# Fitting a minibinder to a Reelin domain-containing protein

A phenylalanine on a loop is the landmark of this site on the Reelin domain-containing protein of Onchocerca flexuosa. The site also includes a proline and several lysines and arginines, faced by an 80-residue, three-helix minibinder.

Target sequence: MLISSTTSDNCRRKLYEAKEEKTPGNSGFVIEISSATNTSDDNPEGYTPGDSYIVKLRGWRTKFTVQAFRGFGIYAQFENGEHAGKFDLQGRKGEARIAPNCRRAGVSHSNLKPKTSVHVLWHAPDTSEKGCAYFRASVITSRKVWYGDDGPLTKKFCVKVNM

Starting binder: SLKELDKRLQKYEDDEELYEAFDEIFERFFEIMDERYDEIKAEGISDDELFDEYDEVWHEETEKMLEELMEALEEFIEEQ

The predicted pose of the binder on its target:
């Protein structure tokens, strides 16, 4: 089974379960970030060093349609390619696991059941010197179809600088 | 397809009874998929074989769900 990725370390964009090349686009899947400590801040502009955030990967469900995914991977890296922050499962072991090749800088599905969303806790780095974290997601909808990184499957989340 | 169904549903966007009927069908779909995953996994087959078998179930159940949604819509229209 192929386990290598385009990075020099352990984070792969193409999940082990994906058989085909990715389909361009994002099919409406999106990464959203909210504050884990300030529940009224559901769309923070960036991270404060040392703070925690909820990273959500979701499809969507309207009154009459549903968009679900079966597999996923989310990882965070700084612009220079270094792993950004640390993911924390916080009771999500039935839905997610620490990504096998990504240490705590990534999470992936623990099963292929259909999901409309997944939430994981992310601890921001303790320093402001690393700048922007880039969250990227891969999603699998079927054996032959997966999406990755395009559009809202990438989320830039920069350090907030207190002047 | 779900796209074609969504187009037909634009006329009924505020109908709570139709929405509730659809919601029940979606919930049944997810329950079935959850049960089928655990059943197939319990067979002790490889991860690749599990994905292949489950992918077939996914496609079959999605087609059934679409048929159920279309039936619910037609019943709703007859009630108008």

All structures here, and all verdicts on binding, are computed rather than measured. Each variant is built from and compared with the current lead, initially the starting binder.

## 1. H59Y

Would H59Y, in helix 3, be a gain or a loss for binding?

Prediction: A gain. The histidine has no stable target contact, whereas tyrosine hydrogen-bonds to the target's S142 and rests against it, probably thanks to its longer reach. This variant becomes the current lead.

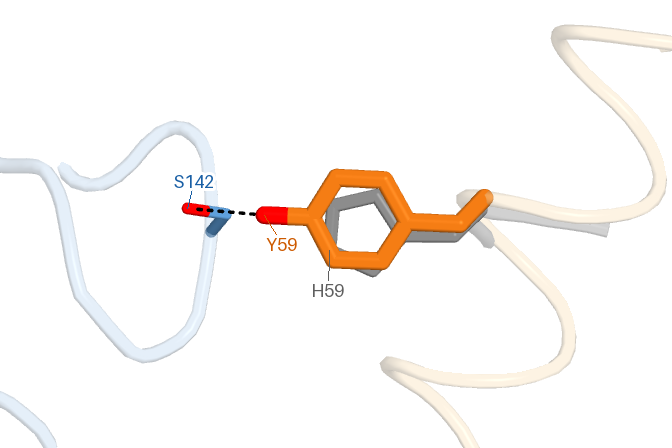
H59Y beside target S142, with the old side chain gray, the new one orange and the target blue. Only one of the repeated predictions is pictured each time, with dashes for its possible hydrogen bonds; only those that persist from model to model count as bonds in the text.

## 2. Y54W and D55W

Do Y54W and D55W together make a stronger binder, a weaker one, or no change?

Prediction: A much weaker binder. In helix 3, Y54 lies against target R70 and L112 through P114, while D55 pairs with R70 and hydrogen-bonds to R143's backbone. The variant cannot be placed reliably. Added bulk, lost charge or both could be responsible.

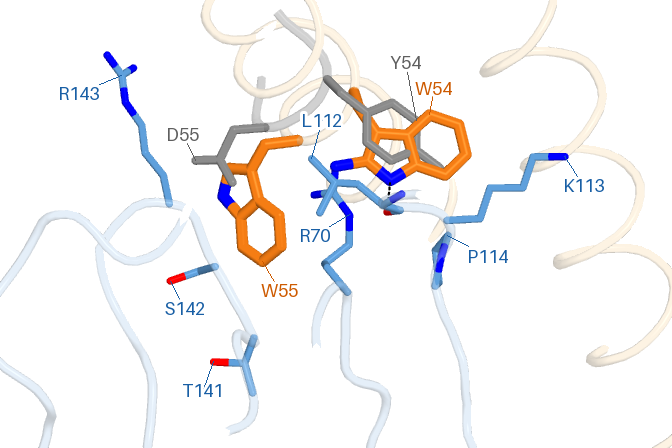
Y54W and D55W among target residues including R70, L112, P114 and R143.

## 3. E27W and W58E

How do E27W in helix 2 and W58E in helix 3 affect binding?

Prediction: Unfavourably; binding suffers. The replacements remove a salt bridge to target R61 and a broad ring covering target R70 and P114. No dependable bound arrangement emerges, and neither replacement can be blamed alone.

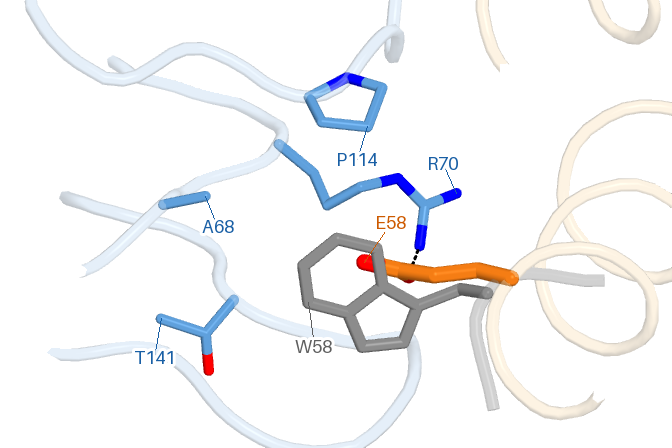
W58E with target A68, R70, P114 and T141.

## 4. D38L

Is D38L, in helix 2, a good or bad idea for binding?

Prediction: A bad idea; binding drops sharply. Aspartate forms a salt bridge with target K113 that leucine cannot make. That loss may explain why the variant finds no convincing position.

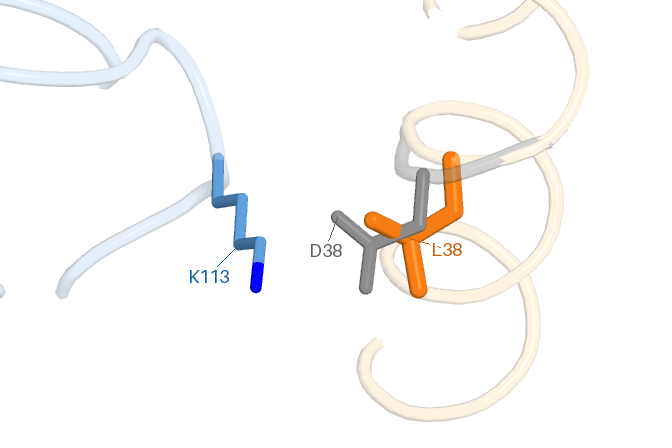
D38L beside target K113.

## 5. F30V

Would F30V, in helix 2, hurt the binder's grip?

Prediction: Yes, severely. F30 spans target V66 and P114. Valine is probably too short to cover this nonpolar patch and is less suited to helices, though the variant's placement is uncertain.

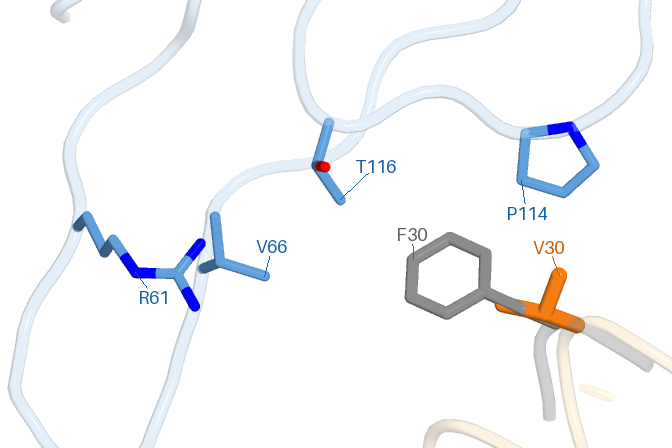
F30V with target R61, V66, P114 and T116.

## 6. L9Y

Is it true that L9Y, in helix 1, would impair recognition?

Prediction: True. Both side chains touch target F64, but with tyrosine, binder L18 leaves F64 and binder E27 loses its bridge to target R61. The ring may crowd its neighbours.

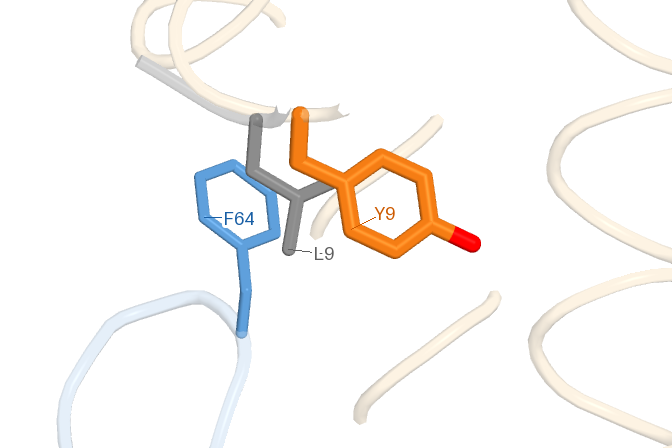
L9Y beside target F64.

## 7. E13I

Is E13I, in the binder's first loop, a gain or a loss?

Prediction: A large gain. Isoleucine keeps the backbone hydrogen bond to target K63 and adds packing there. Binder D6 gains hydrogen bonds to target T62 and T65, while two bridges to target R61 and binder F26's contact with target F64 disappear. Removing the glutamate may let this end settle differently. The variant becomes the current lead.

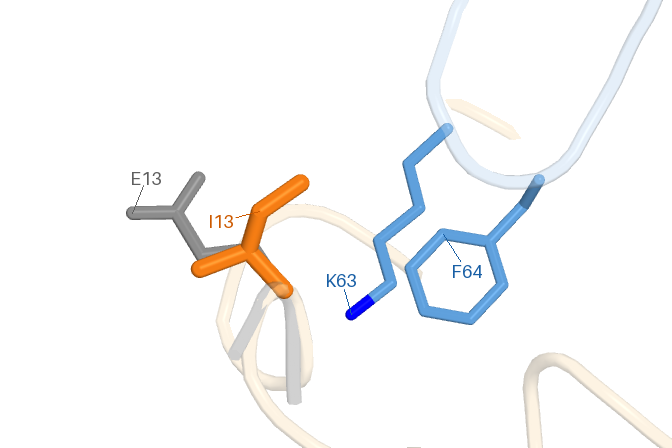
E13I with target K63 and F64.

## 8. Y54Q

Where does Y54Q belong: stronger, weaker or unchanged?

Prediction: Weaker. Tyrosine lies along target L112, K113 and P114, whereas glutamine only grazes R70 and L112. Binder W58 picks up target A68, apparently too little to offset the missing ring.

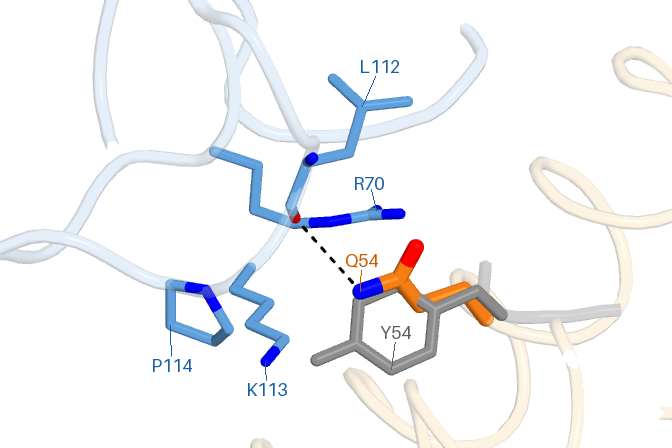
Y54Q with target R70, L112, K113 and P114.

## 9. M33F

What is the effect of M33F, in helix 2?

Prediction: Very unfavourable for binding. Either residue meets target P114, but binder W58 and Y59 lose their hydrogen bonds to target T141 and S142, even as binder F51 gains target I140. The rigid ring may displace helix 3.

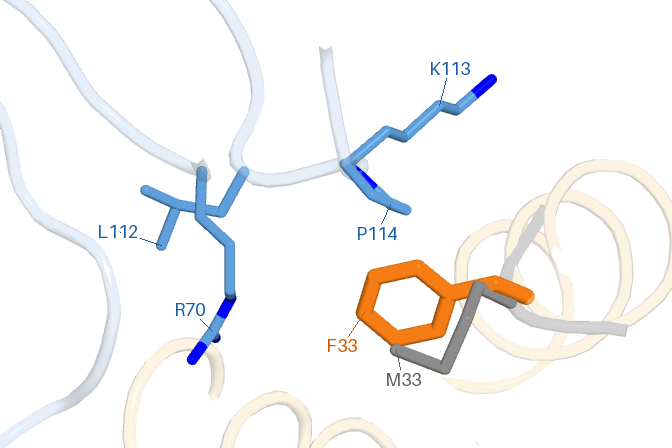
M33F with target R70, L112, K113 and P114.

## 10. D34N

What about D34N, in helix 2: good idea or bad?

Prediction: A good idea; affinity rises. Asparagine stays against target K113 but gives up the salt bridge, and binder Y54 trades target P114 for R70. These contacts do not readily explain the improvement. D34N joins the current lead.

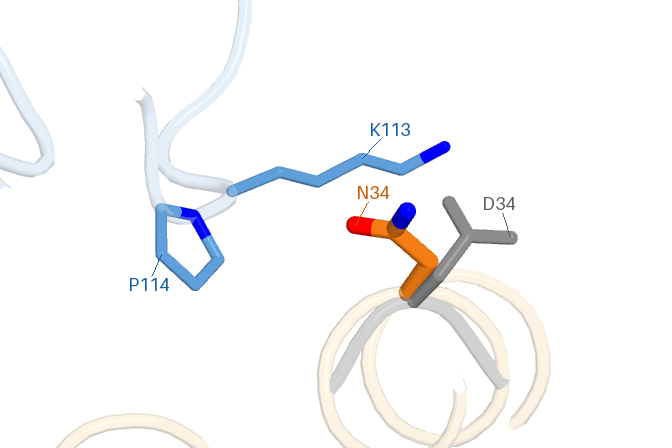
D34N with target K113 and P114.

## 11. I13A and D48E

Would I13A, together with D48E in helix 3, loosen the grip?

Prediction: No, binding should hold steady. Alanine loses packing against target K63 but retains the backbone bond. Glutamate preserves the bridges to target K19 and R143, though not the backbone bond to R143, and binder F30 gains target V66. Keeping the charge pairs may suffice. Neither replacement is carried forward.

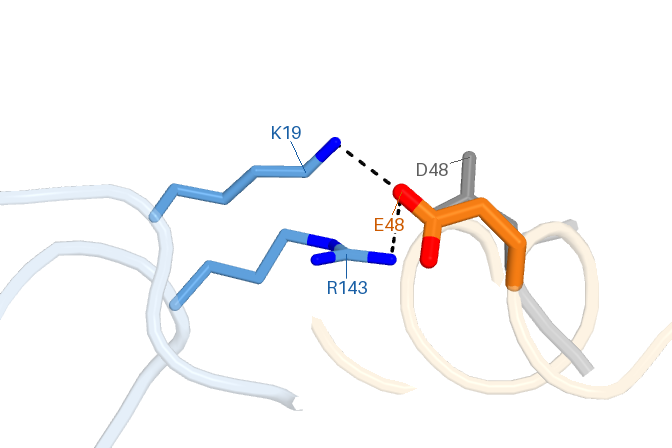
D48E with target K19 and R143.

## 12. L9M and F22M

True or false: L9M with F22M would impair recognition?

Prediction: False; recognition improves. From helices 1 and 2, both methionines touch target F64, as their predecessors do. Binder L2 and F30 gain target T65 and V66, respectively. Flexible chains may fit the ring better, though this variant cannot apportion credit. Both enter the current lead.

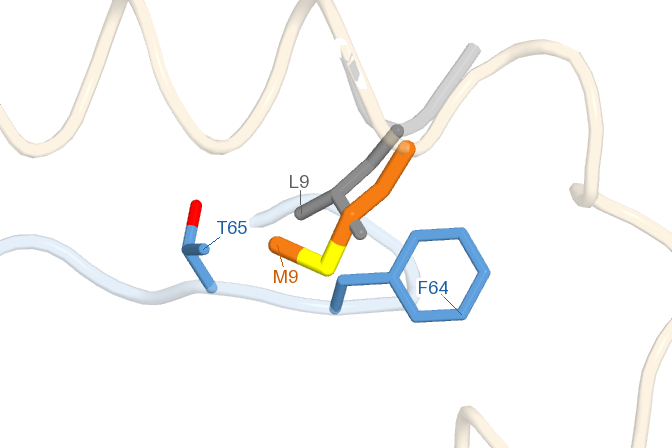
L9M with target F64 and T65.

## 13. M9L

Is the reversal M9L a gain or a loss?

Prediction: Neither one. Leucine and methionine both contact target F64 and appear interchangeable, which points to F22M as the source of the preceding gain. The current lead keeps M9.

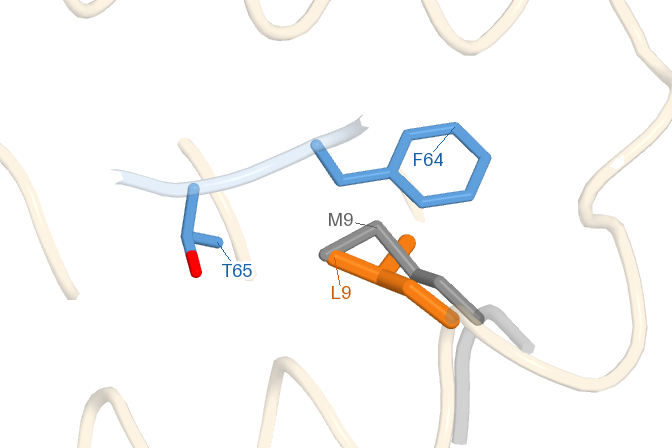
M9L with target F64 and T65.

## 14. M9F

Does M9F give a stronger binder, a weaker one, or no change?

Prediction: A weaker binder. Phenylalanine reaches target T65 as well as F64, and binder I13 now meets F64 too. Extra contact need not mean better fit: as with tyrosine, a ring seems awkward here.

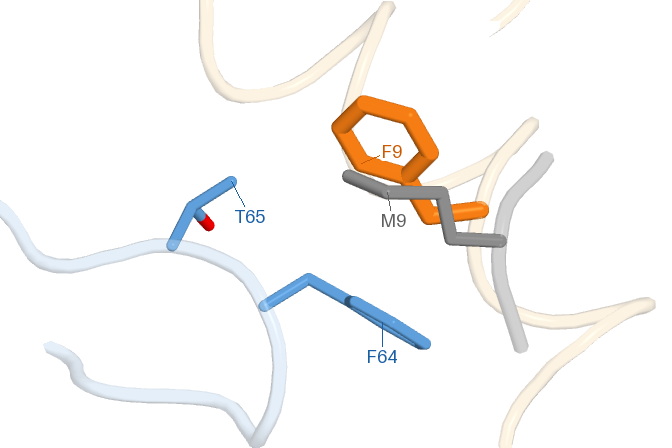
M9F with target F64 and T65.

## 15. D6R

How would you characterise D6R, in helix 1?

Prediction: Unfavourable; binding suffers greatly. Aspartate hydrogen-bonds to target T62 and T65, whereas arginine merely leans on T65. Binder L2 and K3 also leave target W60. Despite new contacts elsewhere, losing the short hydrogen-bond acceptor appears to unseat the start of the helix.

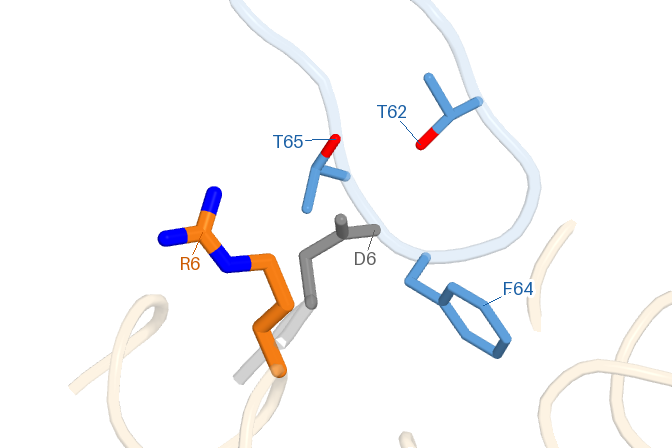
D6R with target T62, F64 and T65.

## 16. I13Q

Is I13Q a good or bad idea?

Prediction: Neither, really; binding holds steady. Glutamine keeps the backbone bond to target K63 without isoleucine's packing. Alongside the alanine variant, this suggests E13I helps mainly by removing glutamate. The current lead retains I13.

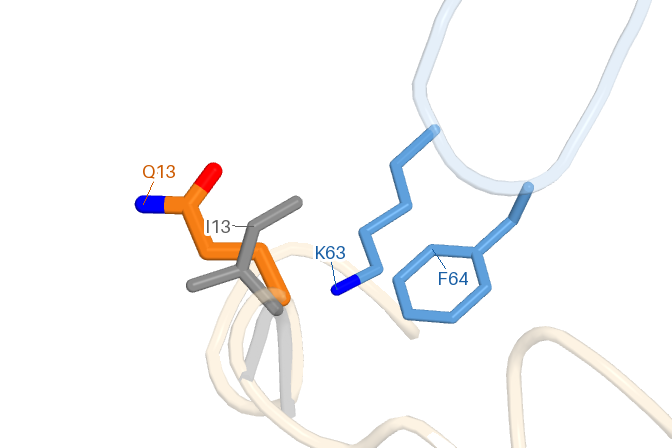
I13Q with target K63 and F64.

## 17. D55P

Would D55P hurt the binder's hold on the target?

Prediction: Yes, binding would weaken greatly. D55 bridges to target R70, touches S142 and R143, and hydrogen-bonds to R143's backbone. Proline removes the charge and probably distorts helix 3. No trustworthy complex results.

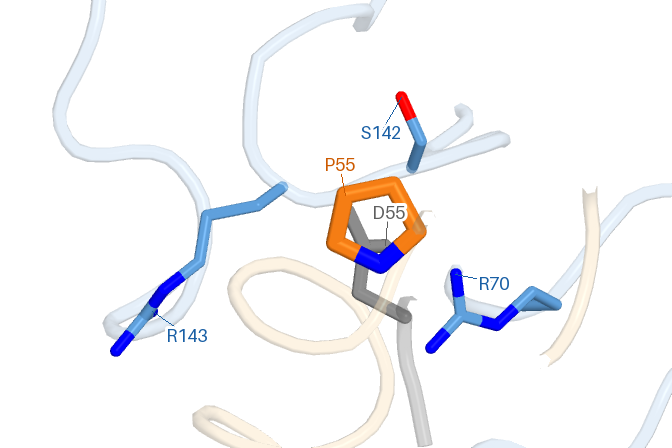
D55P, laid onto the earlier design's pose, with target R70, S142 and R143.

## 18. M22L

Is it true that M22L would impair recognition?

Prediction: True, and by a wide margin. Leucine still touches target F64, but binder E16 loses its salt bridge to target K63. Branching may spoil the fit, although the contacts hardly explain so large a drop.

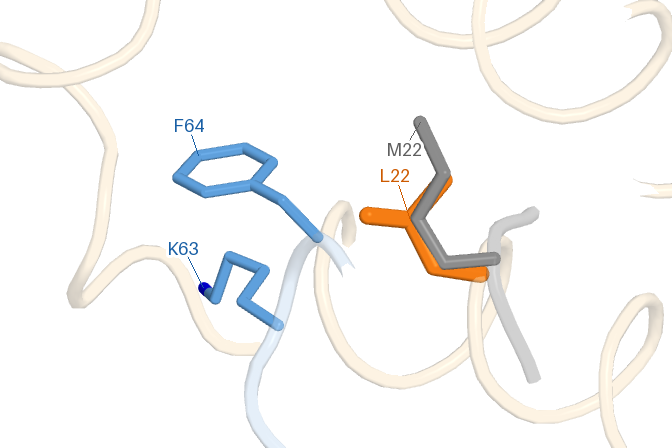
M22L with target K63 and F64.

## The resulting design

Variant 12 is the best overall, carrying L9M, E13I, F22M, D34N and H59Y. It is predicted to bind far better than the starting binder, through a confidently modelled interface.

Final sequence: SLKELDKRMQKYIDDEELYEAMDEIFERFFEIMNERYDEIKAEGISDDELFDEYDEVWYEETEKMLEELMEALEEFIEEQ

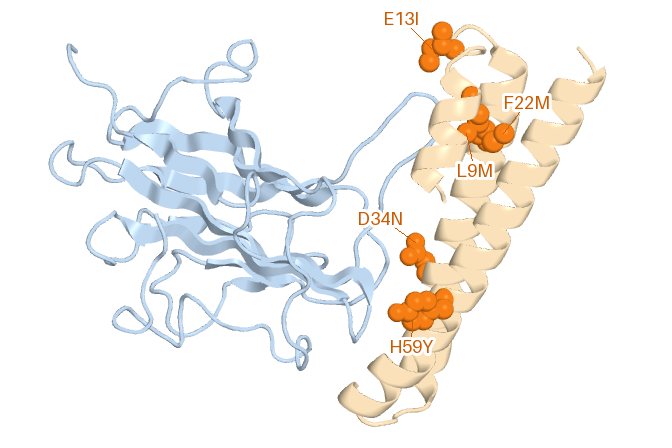
The final complex, with the target pale blue, the binder pale orange and side chains changed from the start as orange spheres.

## What this target wants

Around the target's F64 loop, the predictions favour methionine at binder position 22, methionine or leucine at 9, and aspartate at 6 for the two target threonines. Position 13 bonds through its backbone and accepts several uncharged residues.

Around target P114, they favour aromatic F30 and Y54 with flexible M33 on the binder. W58 also looks worth keeping, though it is tested only in a pair. Tyrosine at 59 adds a hydrogen bond to target S142.

The target's positive residues are best met selectively, by binder D38 for K113, D55 for R70, and an acid at 48 for K19 and R143. Neutral asparagine is preferred at 34.

The predictions discourage rings at binder positions 9 and 33, leucine at 22, arginine at 6, smaller side chains at 30 and 54, loss of the acid at 38, and proline at 55.